# Side-chain edits in a minibinder against the RNA methyltransferase TrmH

The target is the group 3 RNA methyltransferase TrmH from Actinomycetota, possibly a single domain of it.

Target sequence: MPADAQLVDRVRAALADAGEISERRMFGGVAFLSSGNMVCAVVGGRLLLRLGTDGTEAALREPHTRPMDFTGRPARGAIFVEPPGCATDPALRAWVERALGFAATLPPKRAGRN

Starting binder sequence: MSRRERFDARLDELIEAMKGAPPSEARFLVFFFIASMRSQGYDVTLADVRRLTEEAGFIYPKGEGPDNPEFWALDQ

The predicted pose of the binder on its target:
């Protein structure tokens, strides 16, 4: 199932005021990066959000969230938000802003240093 | 395109993207690949990704492959 084009457009709009956003279309999904660090991705009709360990624990107490479990080892620091959890633009923006907040704690991965 | 052919095409995308990528980027690419494939109903594991990418010639830094539990620590 390819990334939902409308959800991609909505995520892009939610990131419009953030600096140094790039997109990668791969694997049938779309990832969004801030200064080279992944913030979130659209996977089918769901959001993949990078929130860090503490942010993930808080988020999993909220409705319409799912842990990432890759069989044998759950991925730490990221979750899915199911379509009802990002159906409105305010809900979507709130999730995207949480992921941006986590990405801002990471060292930038920009090309080249003098 | 068959289900197997779709998986192989996405695996090729991963392998090409990982060539020359720094280890931290390769980690995210593996993460994104697995999330996307499982969302599409493929039963792919971390062990599958390591085996298939190594068979294609990718060399993970020692102790930093998908089998390492800290590979998925996205809080750093």
């Amino acid at each position: 199932m390819p990334a939902d084009a409308q959800l991609v457009d909505r995520v892009r709009a939610a990131l419009a005021d953030a600096g140094e956003i790039s997109e990668r279309r791969m694997f049938g999904g779309v990832a969004f990066l801030s200064s080279g660090n992944m913030v979130c991705a659209v996977v089918g009709g769901r959001l993949l959000l990078r929130l860090g360990t503490d942010g993930t624990e808080a988020a999993l107490r909220e409705p319409h969230t799912r842990p990432m479990d890759f069989t044998g080892r759950p991925a730490r620091g990221a979750i899915f938000v199911e379509p009802p959890g990002c159906a409105t633009d305010p809900a979507l923006r709130a999730w995207v802003e949480r992921a941006l907040g986590f990405a801002a704690t990471l060292p930038p991965k920009r090309a080249g240093r003098n | 395109m068959s289900r197997r052919e779709r998986f192989d095409a996405r695996l090729d995308e991963l392998i090409e993207a990982m060539k020359g990528a720094p280890p931290s980027e390769a980690r995210f690419l593996v993460f994104f690949f697995i999330a996307s494939m499982r969302s599409q109903g493929y039963d792919v594991t971390l062990a599958d990704v390591r085996r298939l990418t190594e068979e294609a010639g990718f060399i993970y830094p020692k102790g930093e492959g998908p089998d390492n539990p800290e590979f998925w620590a996205l809080d750093q």

All structures and binding outcomes described here are computed predictions, and none has been measured.

1. The first design changes binder Ile34 to Val, shortening a side chain in the second helix that rests against target Phe70. Predicted affinity stays about the same, and the edit is not kept. Valine still reaches that ring, which suggests that either branched hydrocarbon is adequate here.

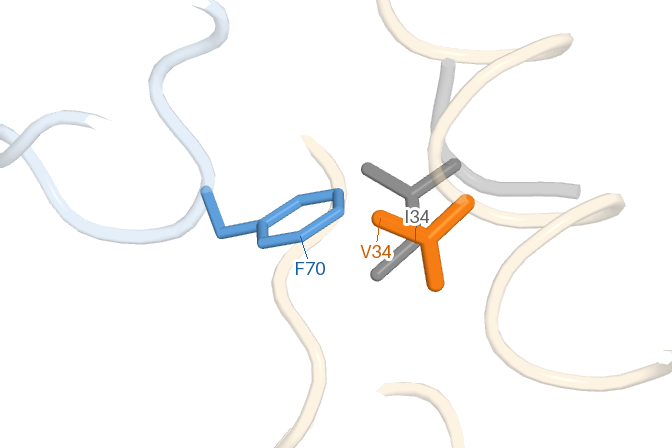
Ile34 to Val beside target Phe70, with the old side chain in gray, the new one in orange and the target in blue. Only one of the repeated predictions is pictured each time, with dashes for its possible hydrogen bonds; the text counts only contacts that most of the models share.

2. The edit Glu25 to Asp shortens an acidic residue of the binder's second helix that has no steady partner on the target. Computed binding hardly moves, so the starting design stands. Aspartate forms a salt bridge with target Lys109, but such a pair may gain little over leaving both charges in water.

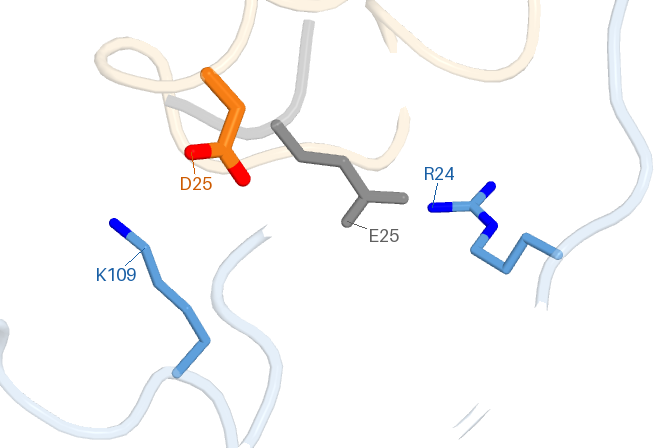
Glu25 to Asp, with target Arg24 and Lys109.

3. Binder Phe33 lies against Phe27, a loop residue of the target, and this design changes Phe33 to Trp. Predicted affinity is essentially unchanged, and phenylalanine stays. Tryptophan keeps the aromatic contact, and binder Leu29 now touches the same target ring. The position appears to have room for a larger aromatic group without profiting from it.

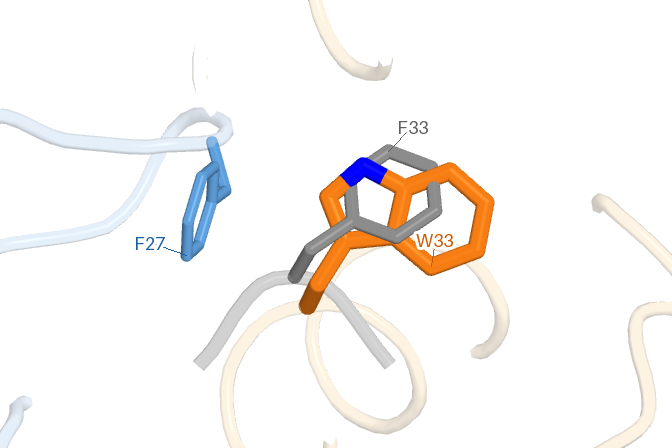
Phe33 to Trp, with target Phe27.

4. This design combines Ser24 to Trp, Glu25 to Asp and Met37 to Leu. Of the old binder residues, only Met37 has a steady contact, with target Phe27. Computed binding holds level, and none of the edits is retained. Tryptophan leans on target Lys109, aspartate finds no lasting partner, and leucine only grazes target Phe27. Small gains and losses may cancel.

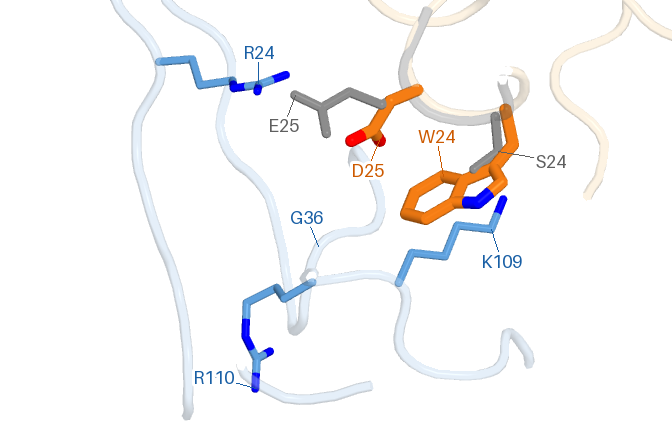
Glu25 to Asp and Ser24 to Trp, with target Arg24, Gly36, Lys109 and Arg110.

5. The binder edits are Glu13 to Asp, Leu14 to Arg and Glu70 to Phe. In the first helix, Glu13 and Leu14 both touch target Phe27, and the glutamate also hydrogen bonds to its backbone. Binder Glu70 lies in a loop without steady target contact. Predicted affinity falls sharply, and the edits are dropped. The binder cannot be placed reliably, so its new contacts are unknown. A shorter acid might miss the hydrogen bond, and arginine would bring charge into a nonpolar contact, but neither effect is isolated.

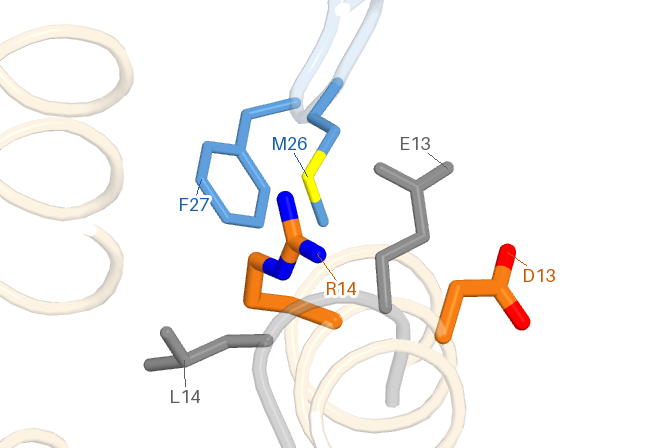
Leu14 to Arg and Glu13 to Asp, laid onto the earlier design's pose, with target Met26 and Phe27.

6. Glu25 to Asp is now joined by Phe28 to Val and Phe32 to Met. Binder Glu25 has no steady partner, Phe28 lies against target Arg50, and binder Phe32 covers a patch formed by target Met26, Phe27, Gly29, Ala31, Ala41 and Val43. Computed binding goes down, and the design is set aside. Neither aspartate nor valine holds a contact, while methionine reaches only target Met26, Phe27 and Ala41. The loss of broad aromatic surfaces is a likely cause, although the cost cannot be divided among the edits.

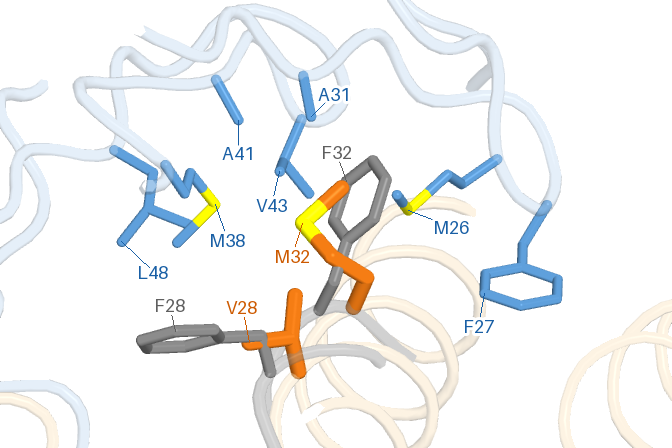
Phe32 to Met and Phe28 to Val, with target Met26, Phe27, Ala31, Met38, Ala41, Val43 and Leu48.

7. This design changes Glu13 to Trp, Phe32 to Val and Leu74 to Tyr. The glutamate hydrogen bonds to the backbone of target Phe27, the phenylalanine covers the nonpolar patch, and the leucine, in the binder's tail, pairs its backbone with that of target Arg76. A large decrease in predicted affinity follows, and the edits are discarded. No dependable bound arrangement emerges. Valine is plausibly too small for the patch, and tryptophan cannot reproduce the hydrogen bonding of a carboxylate.

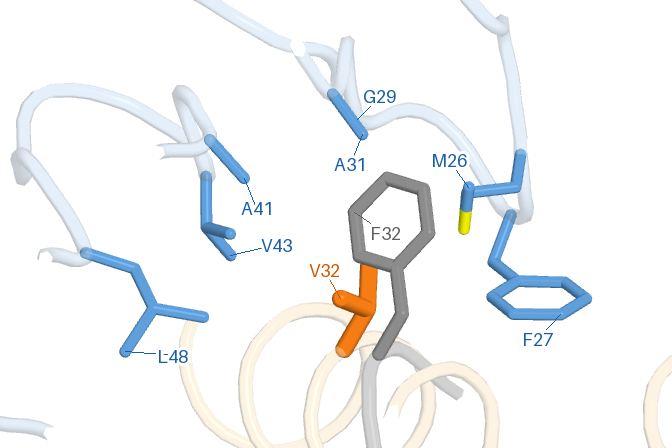
Phe32 to Val, with target Met26, Phe27, Gly29, Ala31, Ala41, Val43 and Leu48.

8. The edits are Glu25 to Tyr, Phe33 to Arg and Ala35 to Tyr, all in the binder's second helix. The glutamate has no steady partner, the phenylalanine meets target Phe27, and the alanine sits against target Phe70 and Phe80. Computed binding goes down steeply, leaving the starting design as the best design so far. The modelled complex is too uncertain to show new contacts. Tyrosine may be too bulky for the alanine's space, and arginine may be a poor substitute for an aromatic ring.

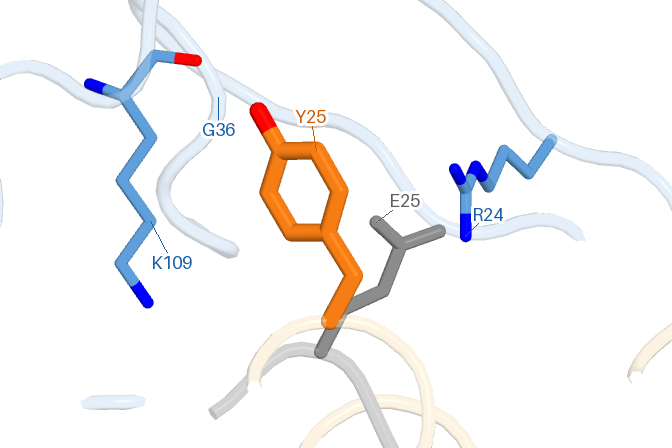
Glu25 to Tyr, laid onto the earlier design's pose, with target Arg24, Gly36 and Lys109.

9. The single edit Gly20 to Thr alters a position in the binder's first helix that has no steady target contact. Predicted affinity rises, and this becomes the best design so far. Threonine makes no steady contact either. However, binder Glu25 now touches target Asn37 and hydrogen bonds to the backbone of target Met38, while binder Leu29 reaches target Phe27. The effect is presumably indirect: replacing a flexible glycine may restrict the backbone and adjust how the nearby second helix meets the target.

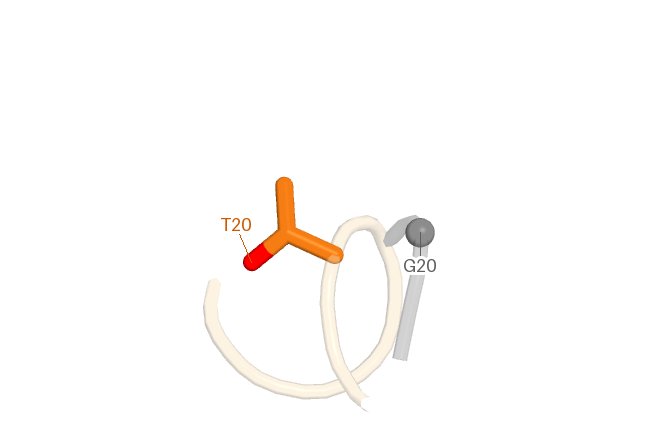
Gly20 to Thr, with the old binder laid onto the new pose and no target residue close enough to draw.

10. With Thr20 carried forward, the next edit is Lys62 to Pro, at a binder loop position with no lasting target contact. Computed binding is much as before, and lysine is retained. Proline also stays off the target, and a contact between binder Trp72 and target Ala75 disappears. Any stiffening of this loop seems to matter little.

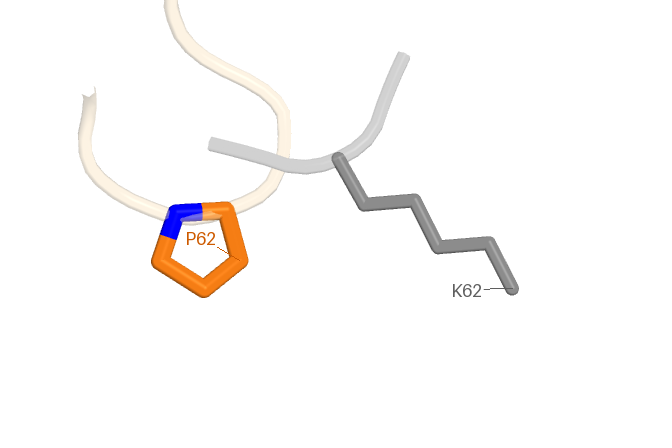
Lys62 to Pro, with the old binder laid onto the new pose and no target residue close enough to draw.

11. Binder Ser24, near the start of the second helix, only brushes target Arg50 and Lys109. On changing Ser24 to Asp, predicted affinity decreases, and the edit is not kept. Aspartate forms a salt bridge with target Arg50, but binder Glu25 loses its hold on target Asn37 and Met38, and binder Trp72 leaves target Ala75. In this setting, the new charge pair apparently fails to repay the lost contacts.

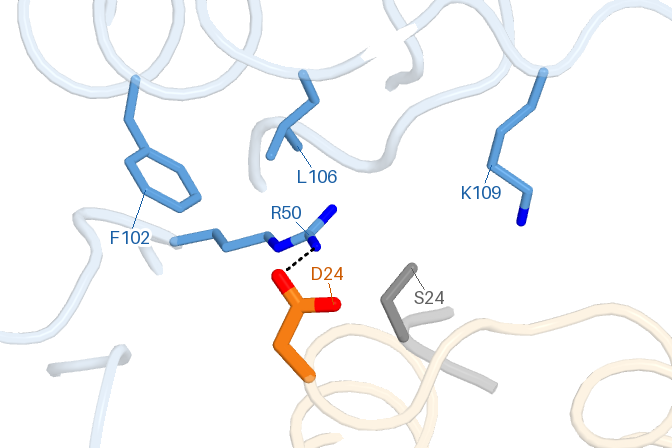
Ser24 to Asp, with target Arg50, Phe102, Leu106 and Lys109.

12. The edit Phe33 to Thr replaces a binder ring that lies against target Phe27. Predicted affinity falls a long way, so phenylalanine stays. Threonine still touches the target ring, and a few contacts appear elsewhere, but binder Glu13 loses both its hydrogen bond and its packing with target Phe27, and binder Leu29 loses target Met26. Since tryptophan is tolerated here, a large aromatic side chain probably shapes the site that receives the target loop. Threonine's weaker preference for helices may add to the cost.

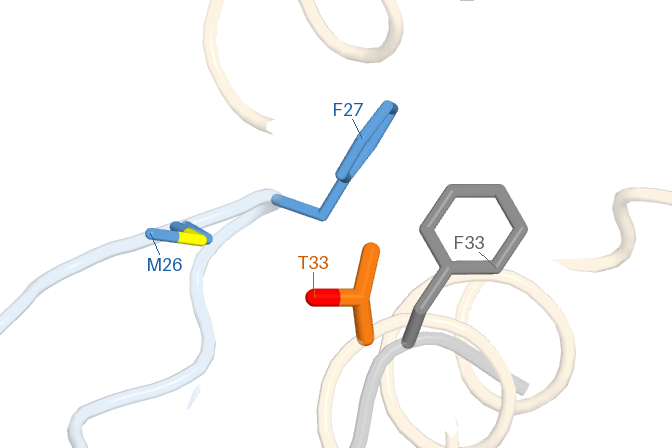
Phe33 to Thr, with target Met26 and Phe27.

13. This design combines Ser24 to Asp, Phe31 to Ile and Ser39 to Asn. Binder Ser24 lightly touches target Arg50 and Lys109, binder Phe31 lies against target Met68, Phe70 and Ala75, and binder Ser39 hydrogen bonds to the backbone of target Met1. Computed binding goes up, and all three edits pass into the best design so far. Aspartate forms salt bridges with both basic residues. Isoleucine keeps target Phe70 and reaches the strand residues Leu48 and Ala78, while asparagine keeps a hydrogen bond to target Met1 and adds contact with target Val43. A closer fit to the strands may explain the gain. No edit can take sole credit, and the aspartate was unfavorable alone.

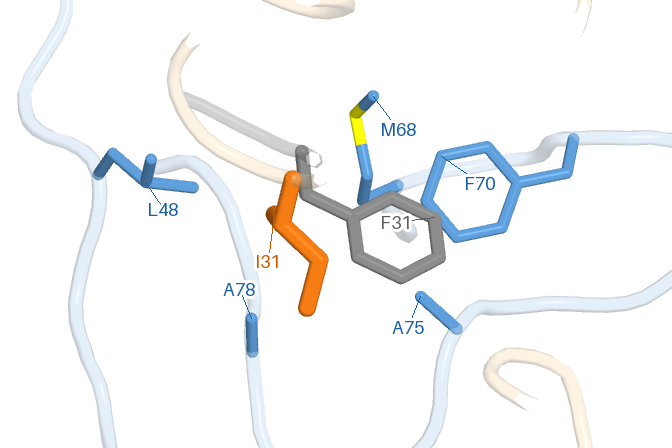
Phe31 to Ile, with target Leu48, Met68, Phe70, Ala75 and Ala78.

14. The binder edits are Arg27 to His, Ser36 to Ala and Leu46 to Lys. The arginine has no steady partner, the serine touches target Phe27, and the leucine, in the third helix, meets target Phe70. Predicted affinity decreases greatly, and the edits are dropped. Histidine skims target Arg76, alanine retains the serine's contact, and lysine lies against target Thr71 instead of Phe70. Putting a charge in place of leucine may disturb nonpolar packing, but these modest contact changes do not clearly explain so large a loss.

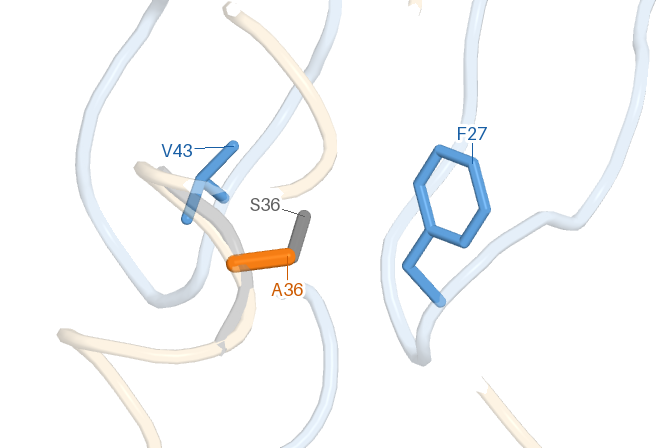
Ser36 to Ala, with target Phe27 and Val43.

15. The edit Gly57 to Glu adds a side chain at a binder loop position without steady target contact. Computed binding goes down, and glycine is kept. Glutamate finds no target partner. Elsewhere, binder Glu25 trades its contact with target Asn37 for a salt bridge with target Lys109, and binder Leu46 leaves target Phe70. The loop may need a backbone shape that glycine adopts more easily.

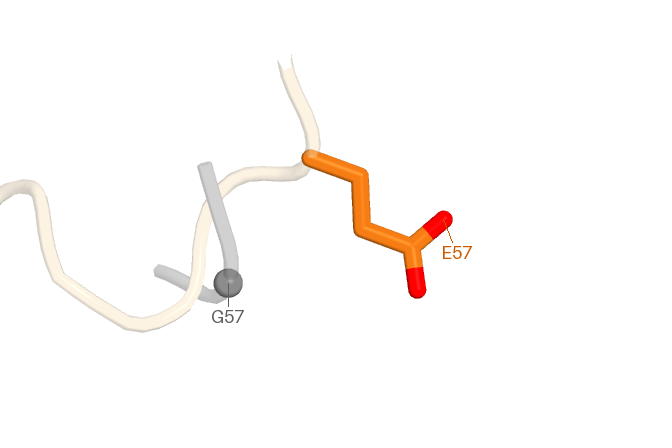
Gly57 to Glu, with the old binder laid onto the new pose and no target residue close enough to draw.

16. This design changes Asp24 to Ser, Arg38 to Ala and Gln76 to Phe in the binder. The aspartate pairs with target Arg50 and Lys109, the arginine hydrogen bonds to the backbone of target Asp69, and the terminal glutamine just reaches target Arg76. Predicted affinity falls, and the design is set aside. Serine hydrogen bonds to target Lys109, alanine makes no steady contact, and phenylalanine meets target Phe102. The lost polar interactions may outweigh the new aromatic one, though their separate shares are unknown.

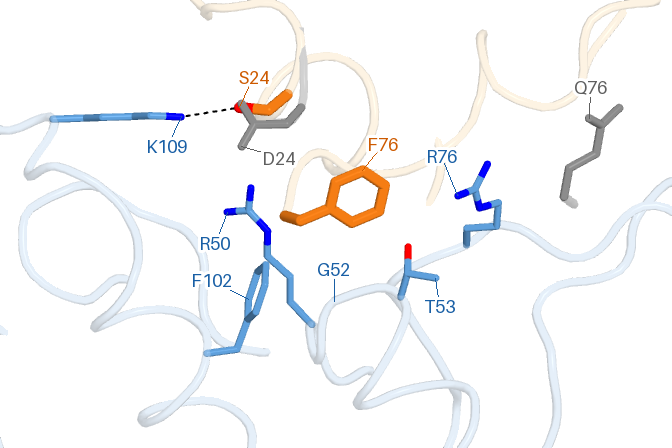
Gln76 to Phe and Asp24 to Ser, with the old binder laid onto the new pose, near target Arg50, Arg76, Phe102 and Lys109.

17. Here Asp24 to Ser accompanies Ile31 to Leu and Pro69 to Arg. Binder Asp24 pairs with target Arg50 and Lys109, binder Ile31 touches target Leu48, Phe70 and Ala78, and the loop proline has no steady partner. Computed binding shows no clear change, and the edits are not adopted. Serine makes a backbone hydrogen bond with target Arg50, leucine shifts to target Met68 and Ala75, and the new arginine stays free of the target. Neither the aspartate's salt bridges nor isoleucine's exact shape appears indispensable in this combination.

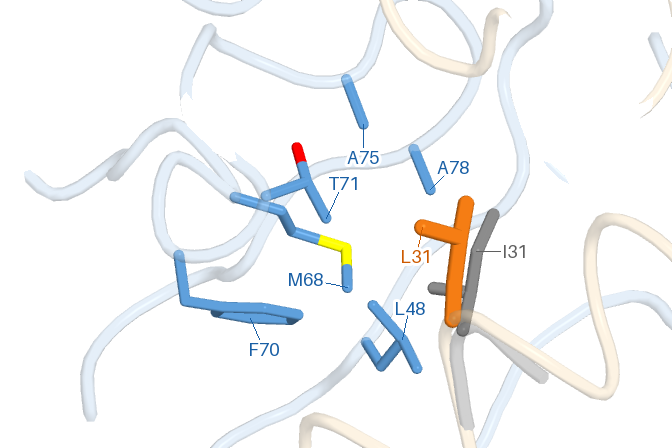
Ile31 to Leu, with target Leu48, Met68, Phe70, Thr71, Ala75 and Ala78.

The best design overall is design 13, which carries Gly20 to Thr, Ser24 to Asp, Phe31 to Ile and Ser39 to Asn. Its predicted affinity is far higher than that of the starting design, and its interface is modelled with confidence.

Final binder sequence: MSRRERFDARLDELIEAMKTAPPDEARFLVIFFIASMRNQGYDVTLADVRRLTEEAGFIYPKGEGPDNPEFWALDQ

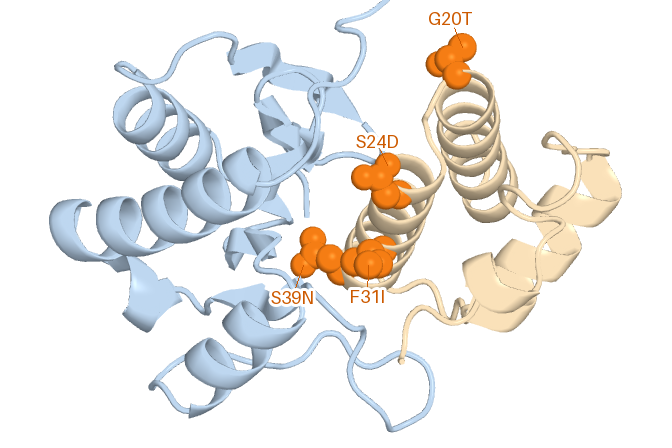
The final complex, with the target in pale blue, the binder in pale orange and the side chains that differ from the start as orange spheres.

The predictions favor a binder that lays a largely nonpolar helix across the target's strands and engages the loop rings of target Phe27 and Phe70. At the center, binder Phe32 covers the strand patch, with Phe28 alongside. Binder position 33 calls for a large aromatic residue, either Phe or Trp, to surround target Phe27 together with binder Glu13 and Leu14. Toward target Phe70 and Phe80, the favored binder residues are Ile or Leu at 31, Ile or Val at 34, a small Ala at 35 and Leu at 46. Apart from positions 33 and 34, these preferences rest on combined edits.

Around this core, the predictions favor polar binder residues: Glu25, Arg38 and Asn39 hydrogen bond to the target backbone, while the value of Asp24 beside target Arg50 and Lys109 appears to depend on the accompanying edits. Away from the interface, they favor Thr over Gly at binder position 20 and Gly over Glu at 57. They argue against shrinking the central aromatic residues and, less certainly, against crowding position 35 or placing charges at 14, 33 and 46. An added salt bridge alone is no assurance of higher predicted affinity.